Interviewer: What is the target?

Designer: It is a bacterial enzyme of isoprenoid precursor synthesis, 2-C-methyl-D-erythritol 2,4-cyclodiphosphate synthase. The site spans helices and neighbouring loops, and the binder is a nanobody. All structures and outcomes here are computed, not measured.

Interviewer: The target sequence is: MAHSDGDVLLHALCDAMLGAAKMGDIGRHFPDTSSDYKNIDSKILLAQTNELIAAKNYRVGNLDVTVAAQQPKLKPFIPEMEETIARILGIDVDAVSIKATTTEQLGFEGREEGISVHAVVLLETLS

The starting nanobody, numbered sequentially like the target, is: QVQLQESGGGLVQAGGSLRLSCAASRSISSMNSMNWYRQPPGMQRELVATILSSGSTNYADSVKGRFTISRDRARNTVYLQMNSLKPEDTGVYYCNALQLDLEEDVTLYYWGQGTQVTVSS

A model of the two together, with the target as the first chain:
């Protein structure tokens, strides 16, 4: 499991959740780019993001994440990642879909270290 | 404005335990999360534990199974129980509260002054 690859995925998911709630992006709510801070654990970031959208009366209904890399190192970890995301968000794992694809389908993504993540999130009103 | 004050730090030998407390000047029920950060000597401040308004908790991998965050809403206090302490846990521990301002859609952060934890080998 590549630490930075999972971080990119979880950050993209957080941005999609905030965007769907019309709350901007991660940087608006989590000033973790200060030199005084170590990068926040991405799973904790996801949990805190979920708390923020819940404060605006939303929950995640389902989500779809596409990971594009020339050599996708994440594929063996996808089931575990889906389970982790579902647990953090408090939703059925069947509502969490992560798929990996080659960079050929998404155009130019650079070398094998490069990763592109596209996340789509459906939010539901809690009441 | 919310004031946070930590207590319970000190010197402890490796393998020992400490319990940190964070007293808030106002109700913690209005906070989206209450958090513990630490800053090891010469290093960046890092998040170690969070408790969300729902009661759900999350921990940094380096402390999972050893640290427990909890809260007492009646006393407006958050705790960090630290067991099986290691020299690597040495640092200044800060209490933090995160609150979403629904009118401005911005996140406010409140910080305590910190309490020193030193774990000797």
């Amino acid at each position: 499991m590549a630490h930075s690859d999972g971080d990119v995925l979880l950050h993209a998911l957080c941005d999609a959740m905030l965007g769907a709630a019309k709350m901007g992006d991660i940087g608006r709510h989590f000033p973790d780019t200060s030199s005084d801070y170590k990068n926040i654990d991405s799973k904790i970031l996801l949990a805190q993001t979920n708390e923020l959208i819940a404060a605006k009366n939303y929950r995640v209904g389902n989500l779809d994440v596409t990971v594009a890399a020339q050599q996708p190192k994440l594929k063996p970890f996808i089931p575990e990642m889906e389970e982790t995301i579902a647990r953090i968000l408090g939703i059925d794992v069947d509502a969490v879909s992560i798929k990996a694809t080659t960079t050929e389908q998404l155009g130019f993504e650079g070398r094998e270290e490069g990763i592109s993540v596209h996340a789509v999130v459906l939010l539901e009103t809690l009441s | 404005q919310v004031q946070l004050q930590e207590s319970g730090g000190g010197l402890v030998q490796a393998g020992g335990s400490l319990r940190l407390s964070c007293a808030a000047s106002r109700s913690i029920s209005s906070m989206n999360s209450m958090n513990w950060y630490r800053q090891p000597p010469g290093m960046q401040r890092e998040l170690v534990a969070t408790i969300l308004s729902s009661g759900s908790t999350n921990y940094a991998d380096s402390v999972k199974g050893r640290f427990t965050i909890s809260r007492d809403r009646a006393r407006n206090t958050v705790y960090l129980q630290m067991n099986s302490l290691k020299p690597e846990d040495t640092g200044v521990y800060y209490c933090n509260a995160l609150q979403l301002d629904l009118e401005e859609d911005v996140t406010l952060y409140y910080w305590g002054q910190g309490t020193q934890v030193t774990v000797s080998s």

Does predicted binding rise after the binder substitutions M31F, L52A, S53R and T107S?

Designer: No, it falls. Binder position 31 has no steady contact to lose, but in CDR2, L52 rests against target A47, Q48 and E51, and S53 hydrogen-bonds to that glutamate. In CDR3, T107 bonds to target H29. The variant cannot be placed reliably, and no single substitution can be blamed.

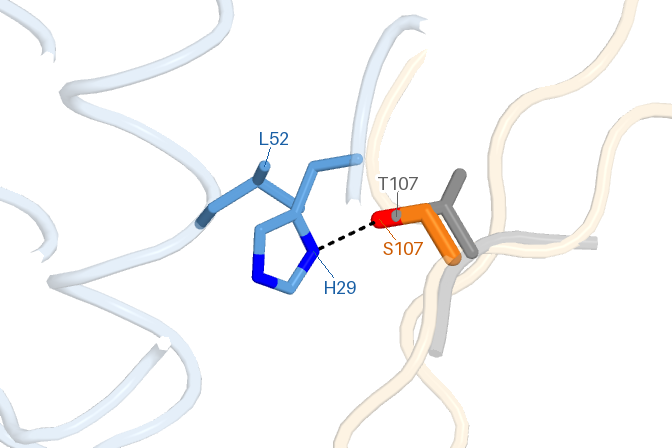
T107S beside target H29 and L52, with the old side chain gray, the new one orange and target residues blue. Here and below, any dashes link polar atoms that lie close in one sampled model; the text counts only contacts that most of the models share.

Interviewer: Does the nanobody bind better with N58M and D105N?

Designer: Yes, far better in the prediction, and both carry forward. In CDR2, M58 extends a contact with target I44 to K43 and A47. In CDR3, N105 trades a salt bridge with target K56 for a hydrogen bond, keeps its backbone bond to target R28 and adds a bond to the backbone of target K22. Either substitution could supply the gain.

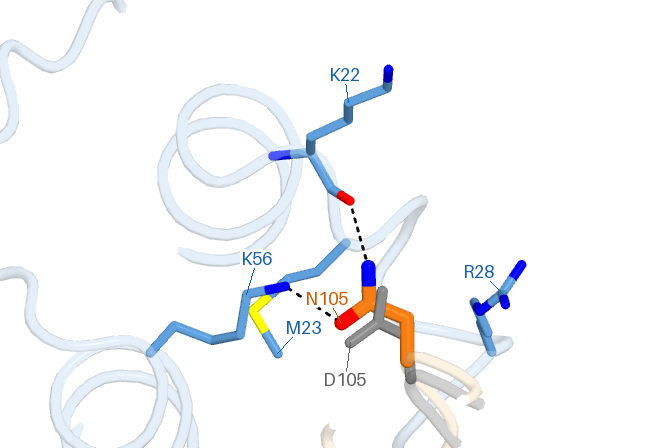
D105N with target K22, M23, R28 and K56.

Interviewer: Is it correct that N35V outperforms the running best?

Designer: No, it is predicted to underperform badly. N35 in CDR1 hydrogen-bonds to target Q48, which valine's side chain cannot do. That may be why no dependable binding arrangement emerges.

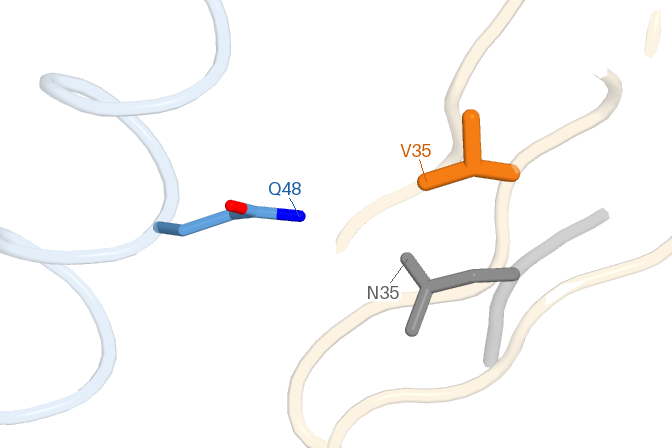
N35V with target Q48.

Interviewer: I'm curious whether M58N with N105H holds the target more firmly.

Designer: No, far less firmly as modelled, with the placement uncertain. Methionine's broader packing and asparagine's side-chain bonds are both given up. Since this is simply the starting design with histidine at 105, histidine probably fits poorly there.

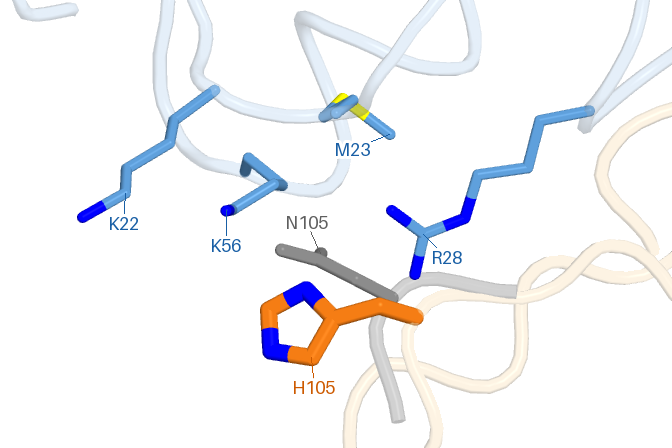
N105H with target K22, M23, R28 and K56.

Interviewer: Does binding rise after Y109F?

Designer: No, predicted binding falls. This CDR3 ring still meets target P31, but without the hydroxyl its bond to the backbone of target H29 disappears, a likely cause. Framework Y37 and Q44 also lose contacts.

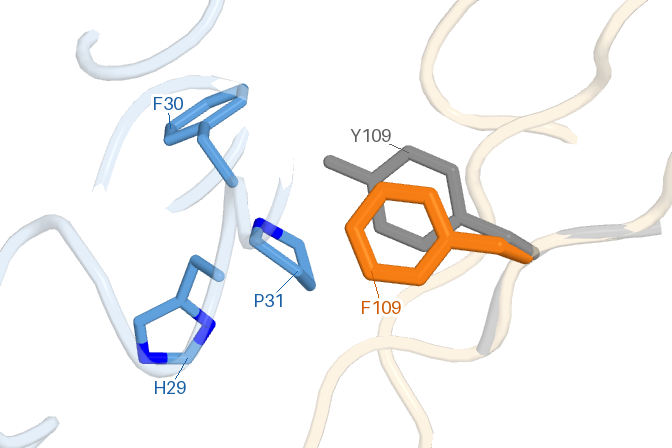
Y109F with target H29, F30 and P31.

Interviewer: Is binding better with Y59R?

Designer: No, it is computed to be about the same, so tyrosine stays. Either side chain at this CDR2 position only grazes target I44.

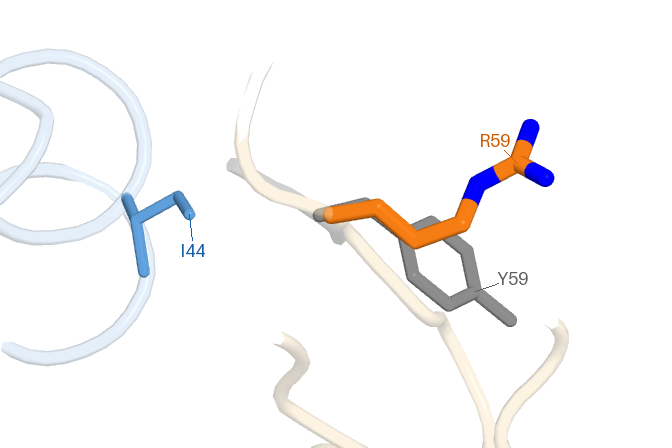
Y59R with target I44.

Interviewer: Is it fair to say S56M outperforms the running best?

Designer: Yes, it does in the prediction, and it is kept. Serine at this CDR2 position has no steady partner, whereas methionine reaches target I88, plausibly burying more nonpolar surface. Framework R45 also gains a backbone bond with target D36.

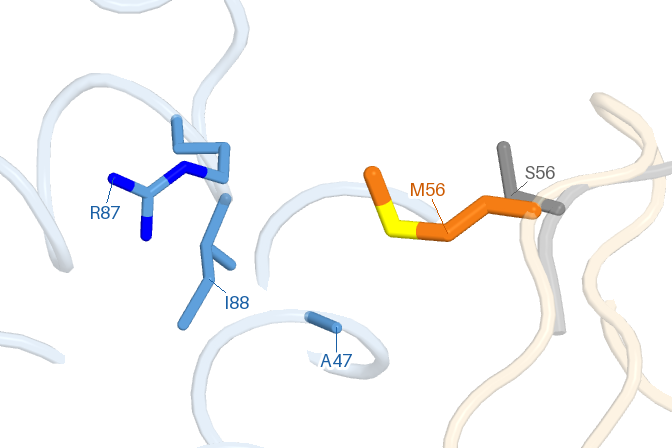
S56M with target A47, R87 and I88.

Interviewer: I wonder whether N32I leaves the target more firmly bound.

Designer: No, just as firmly in the model, so it is not adopted. This CDR1 residue now touches target E51 as well as L52. Binder S54 gains hydrogen bonds to target E51, and binder L100 meets target L52. These additions don't explain the flat result.

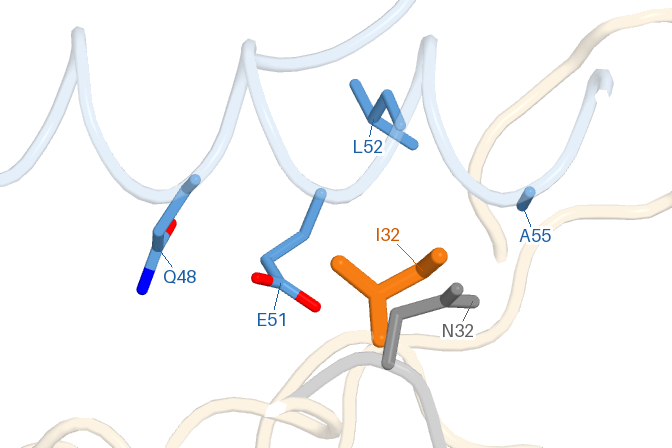
N32I with target Q48, E51, L52 and A55.

Interviewer: Tell me whether binding rises after N32Y and M58Y.

Designer: No, it is predicted to fall. Binder Y32 adds contact with target E51, but Y58 meets target I44 and A47 where methionine covers K43, I44 and I88. Binder T50 also loses its bond to target Q48. A rigid ring may suit that patch less well, though the two effects are not separated.

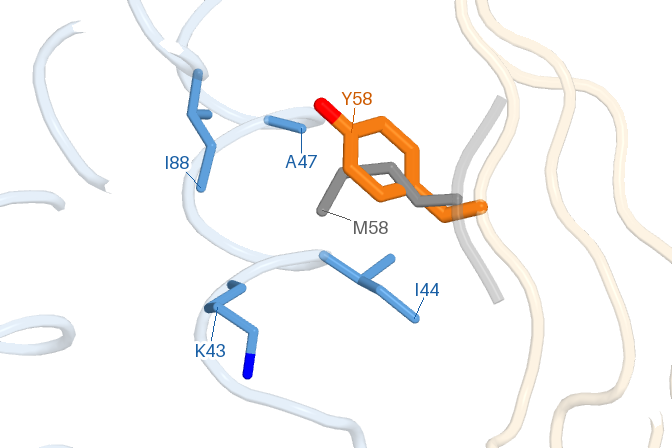
M58Y with target K43, I44, A47 and I88.

Interviewer: Does the nanobody bind better with N32D?

Designer: No, far worse by prediction. Contact with target L52 remains, but aspartate puts a negative charge near target E51, so repulsion is a likely reason. The backbone bond between binder R45 and target D36 goes too.

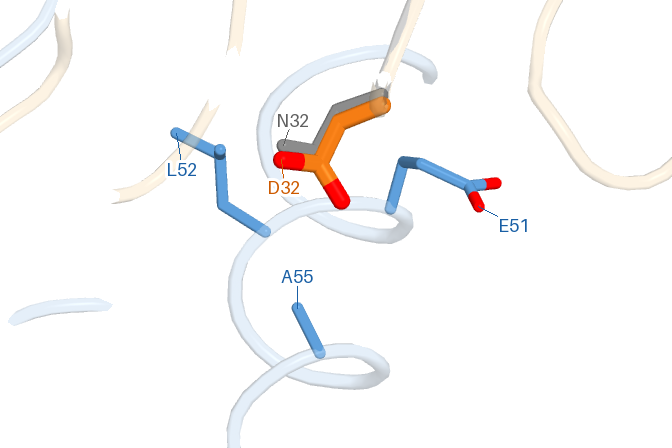
N32D with target E51, L52 and A55.

Interviewer: Is it correct that N35I beats the running best?

Designer: No, its computed binding is far weaker. Isoleucine only brushes target Q48 where asparagine hydrogen-bonds to it, and framework Y37 and Q44 lose packing. Together with the valine result, this suggests the position needs a polar side chain.

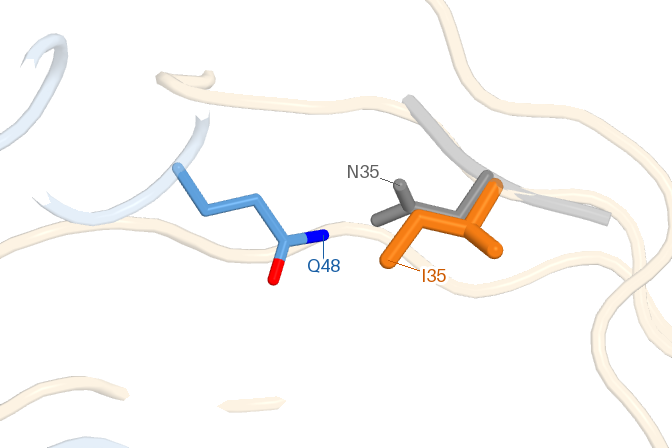
N35I with target Q48.

Interviewer: I'm curious whether Y109W gives a firmer hold.

Designer: No, an equally firm one is expected, and tyrosine stays. Tryptophan can also donate a hydrogen bond, and it keeps the one to the backbone of target H29 while lying against F30 and P31. New backbone bonds elsewhere may offset lost framework contacts.

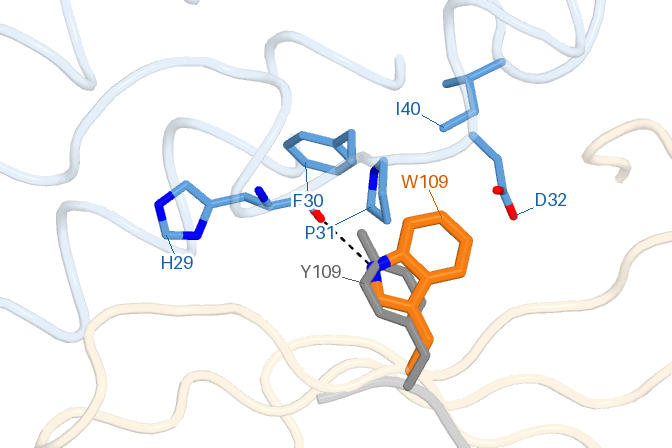
Y109W with target H29, F30, P31, D32 and I40.

Interviewer: Does binding rise after S33L, M58Q, Y59L and Y109I?

Designer: No, it falls steeply in the prediction. L33 in CDR1 gains packing against target Q48 and E51, and position 59 remains peripheral. However, binder Q58 retains only target I44, and binder I109 loses the bond to target H29. These losses may add up, but their shares are unknown.

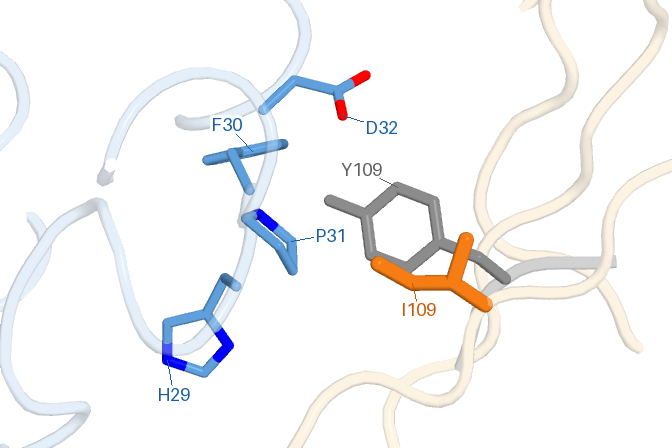
Y109I with target H29, F30, P31 and D32.

Interviewer: Is the target bound better with S53D, L98K, E104S and Y109K?

Designer: No, about the same as modelled, and none is kept. Binder D53 replaces a hydrogen bond to target E51 with a nearby like charge. CDR3 positions 98 and 104 make little contact before or after. Binder K109 bonds to the backbone of target R28 instead of H29, and binder S54 gains a backbone bond to target E51, so gains and losses may cancel.

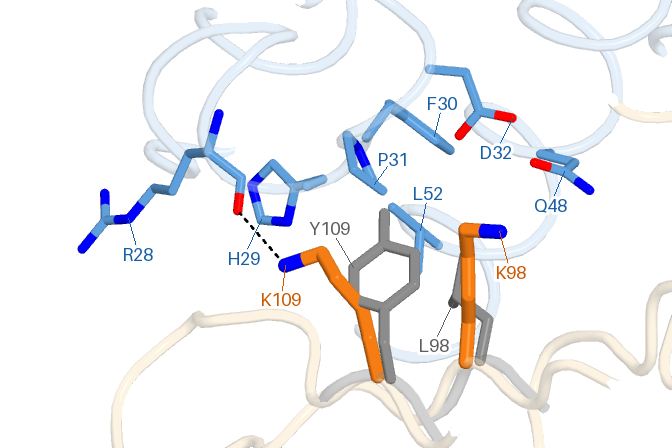
Y109K and L98K with target R28, H29, F30, P31, D32, Q48 and L52.

Interviewer: Would you say S33N with N105Q outperforms the running best?

Designer: No, it underperforms by a wide predicted margin. Binder N33 settles against target Q48, but Q105 loses the hydrogen bonds to target K22 and K56, and binder M58 and L100 each lose some packing. Glutamine's extra carbon may misplace the amide, although S33N could contribute.

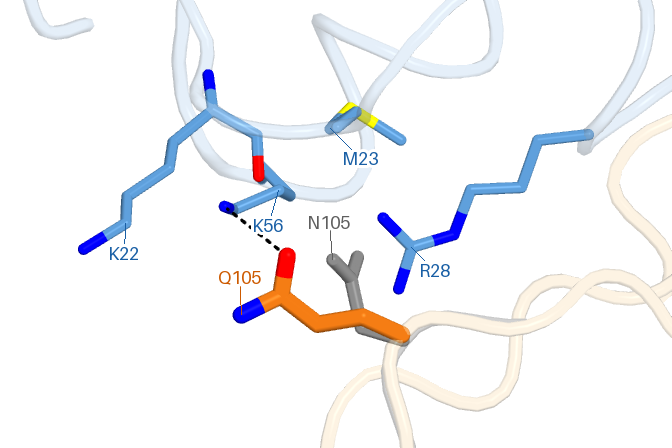
N105Q with target K22, M23, R28 and K56.

Interviewer: I wonder whether S33Y holds the target more firmly.

Designer: No, less firmly in the model. Serine scarcely reaches target Q48, while tyrosine covers it along with target E51 and L52. Yet framework Y37 and Q44 lose contacts with the target loop at S35 to Y37, so the bulk may shift the nanobody.

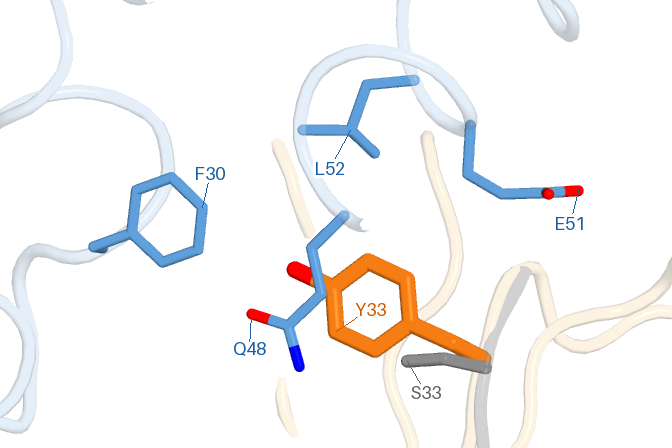
S33Y with target F30, Q48, E51 and L52.

Interviewer: Does binding rise after N32I, S53K, L98M and V106Y?

Designer: Yes, predicted binding rises, and all four carry forward. Binder M98 nestles against target F30 and L52, which leucine only skims. Binder I32, S54 and L100 repeat the gains seen with N32I alone, while L102 leaves target K56. K53 gives up the bond to target E51, though its charge may suit that neighbour, and Y106 in CDR3 hardly touches the target. Because N32I alone changes little, the benefit probably requires at least one of the others.

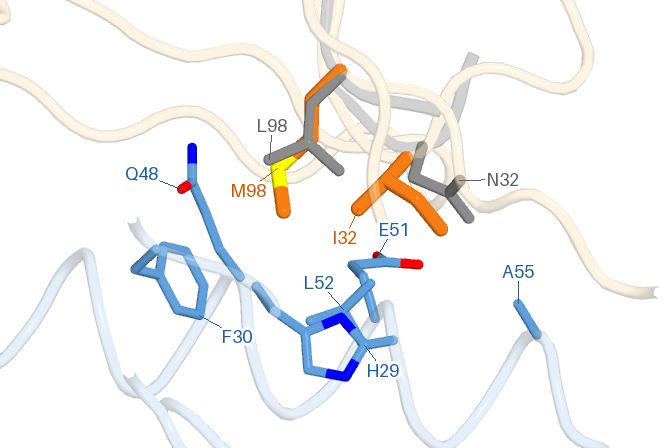
N32I and L98M with target H29, F30, Q48, E51, L52 and A55.

Interviewer: Does the nanobody bind better with N35L, K53I, S54I and T107I?

Designer: No, far worse by prediction, with no trustworthy placement. Nonpolar side chains cannot replace the hydrogen bonds from binder N35 to target Q48 or binder S54 to target E51. The changes at 53, beside that glutamate, and 107, against target H29, may also matter.

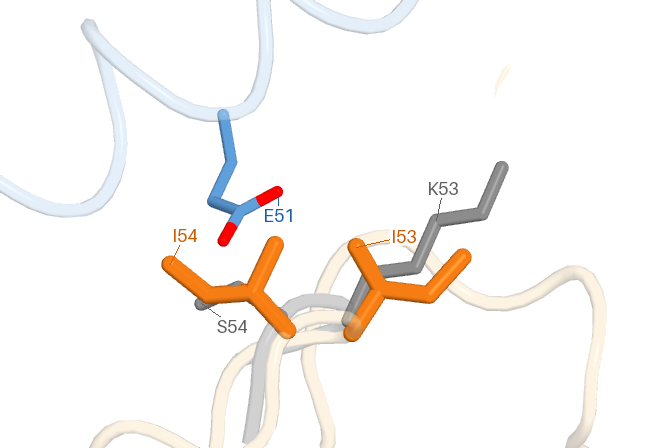
S54I and K53I with target E51, the variant laid onto the earlier design's pose.

Interviewer: Which design comes out best overall?

Designer: The one carrying N32I, S53K, S56M, N58M, L98M, D105N and V106Y, which is predicted to bind far better than the start, with a confidently modelled interface.

Its sequence is: QVQLQESGGGLVQAGGSLRLSCAASRSISSMISMNWYRQPPGMQRELVATILKSGMTMYADSVKGRFTISRDRARNTVYLQMNSLKPEDTGVYYCNAMQLDLEENYTLYYWGQGTQVTVSS

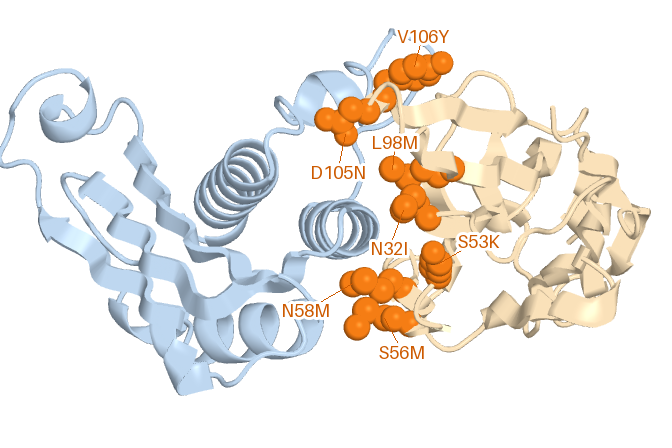
The whole final complex, with the target pale blue, the binder pale orange and side chains that differ from the start as orange spheres.

Interviewer: What does this target want from a binder?

Designer: The predictions favor flexible nonpolar packing around well-placed hydrogen bonds. Binder M56 meets target I88, M58 meets target K43 and I44, and M98 meets target F30 and L52, though only M56 shows its benefit alone. Framework residues 44 to 47 hold the target loop around K38.

Among polar contacts, they favor binder N35 facing target Q48, S54 facing target E51, and a hydrogen-bond donor at 109 for the target backbone. Designs with asparagine at 105 fare best, although the final model retains only its backbone bond to target R28.

They disfavor nonpolar residues at binder position 35, a negative charge at 32 and a bulky ring at 33. Extra local contact is not enough, especially when the framework's contacts slip in exchange.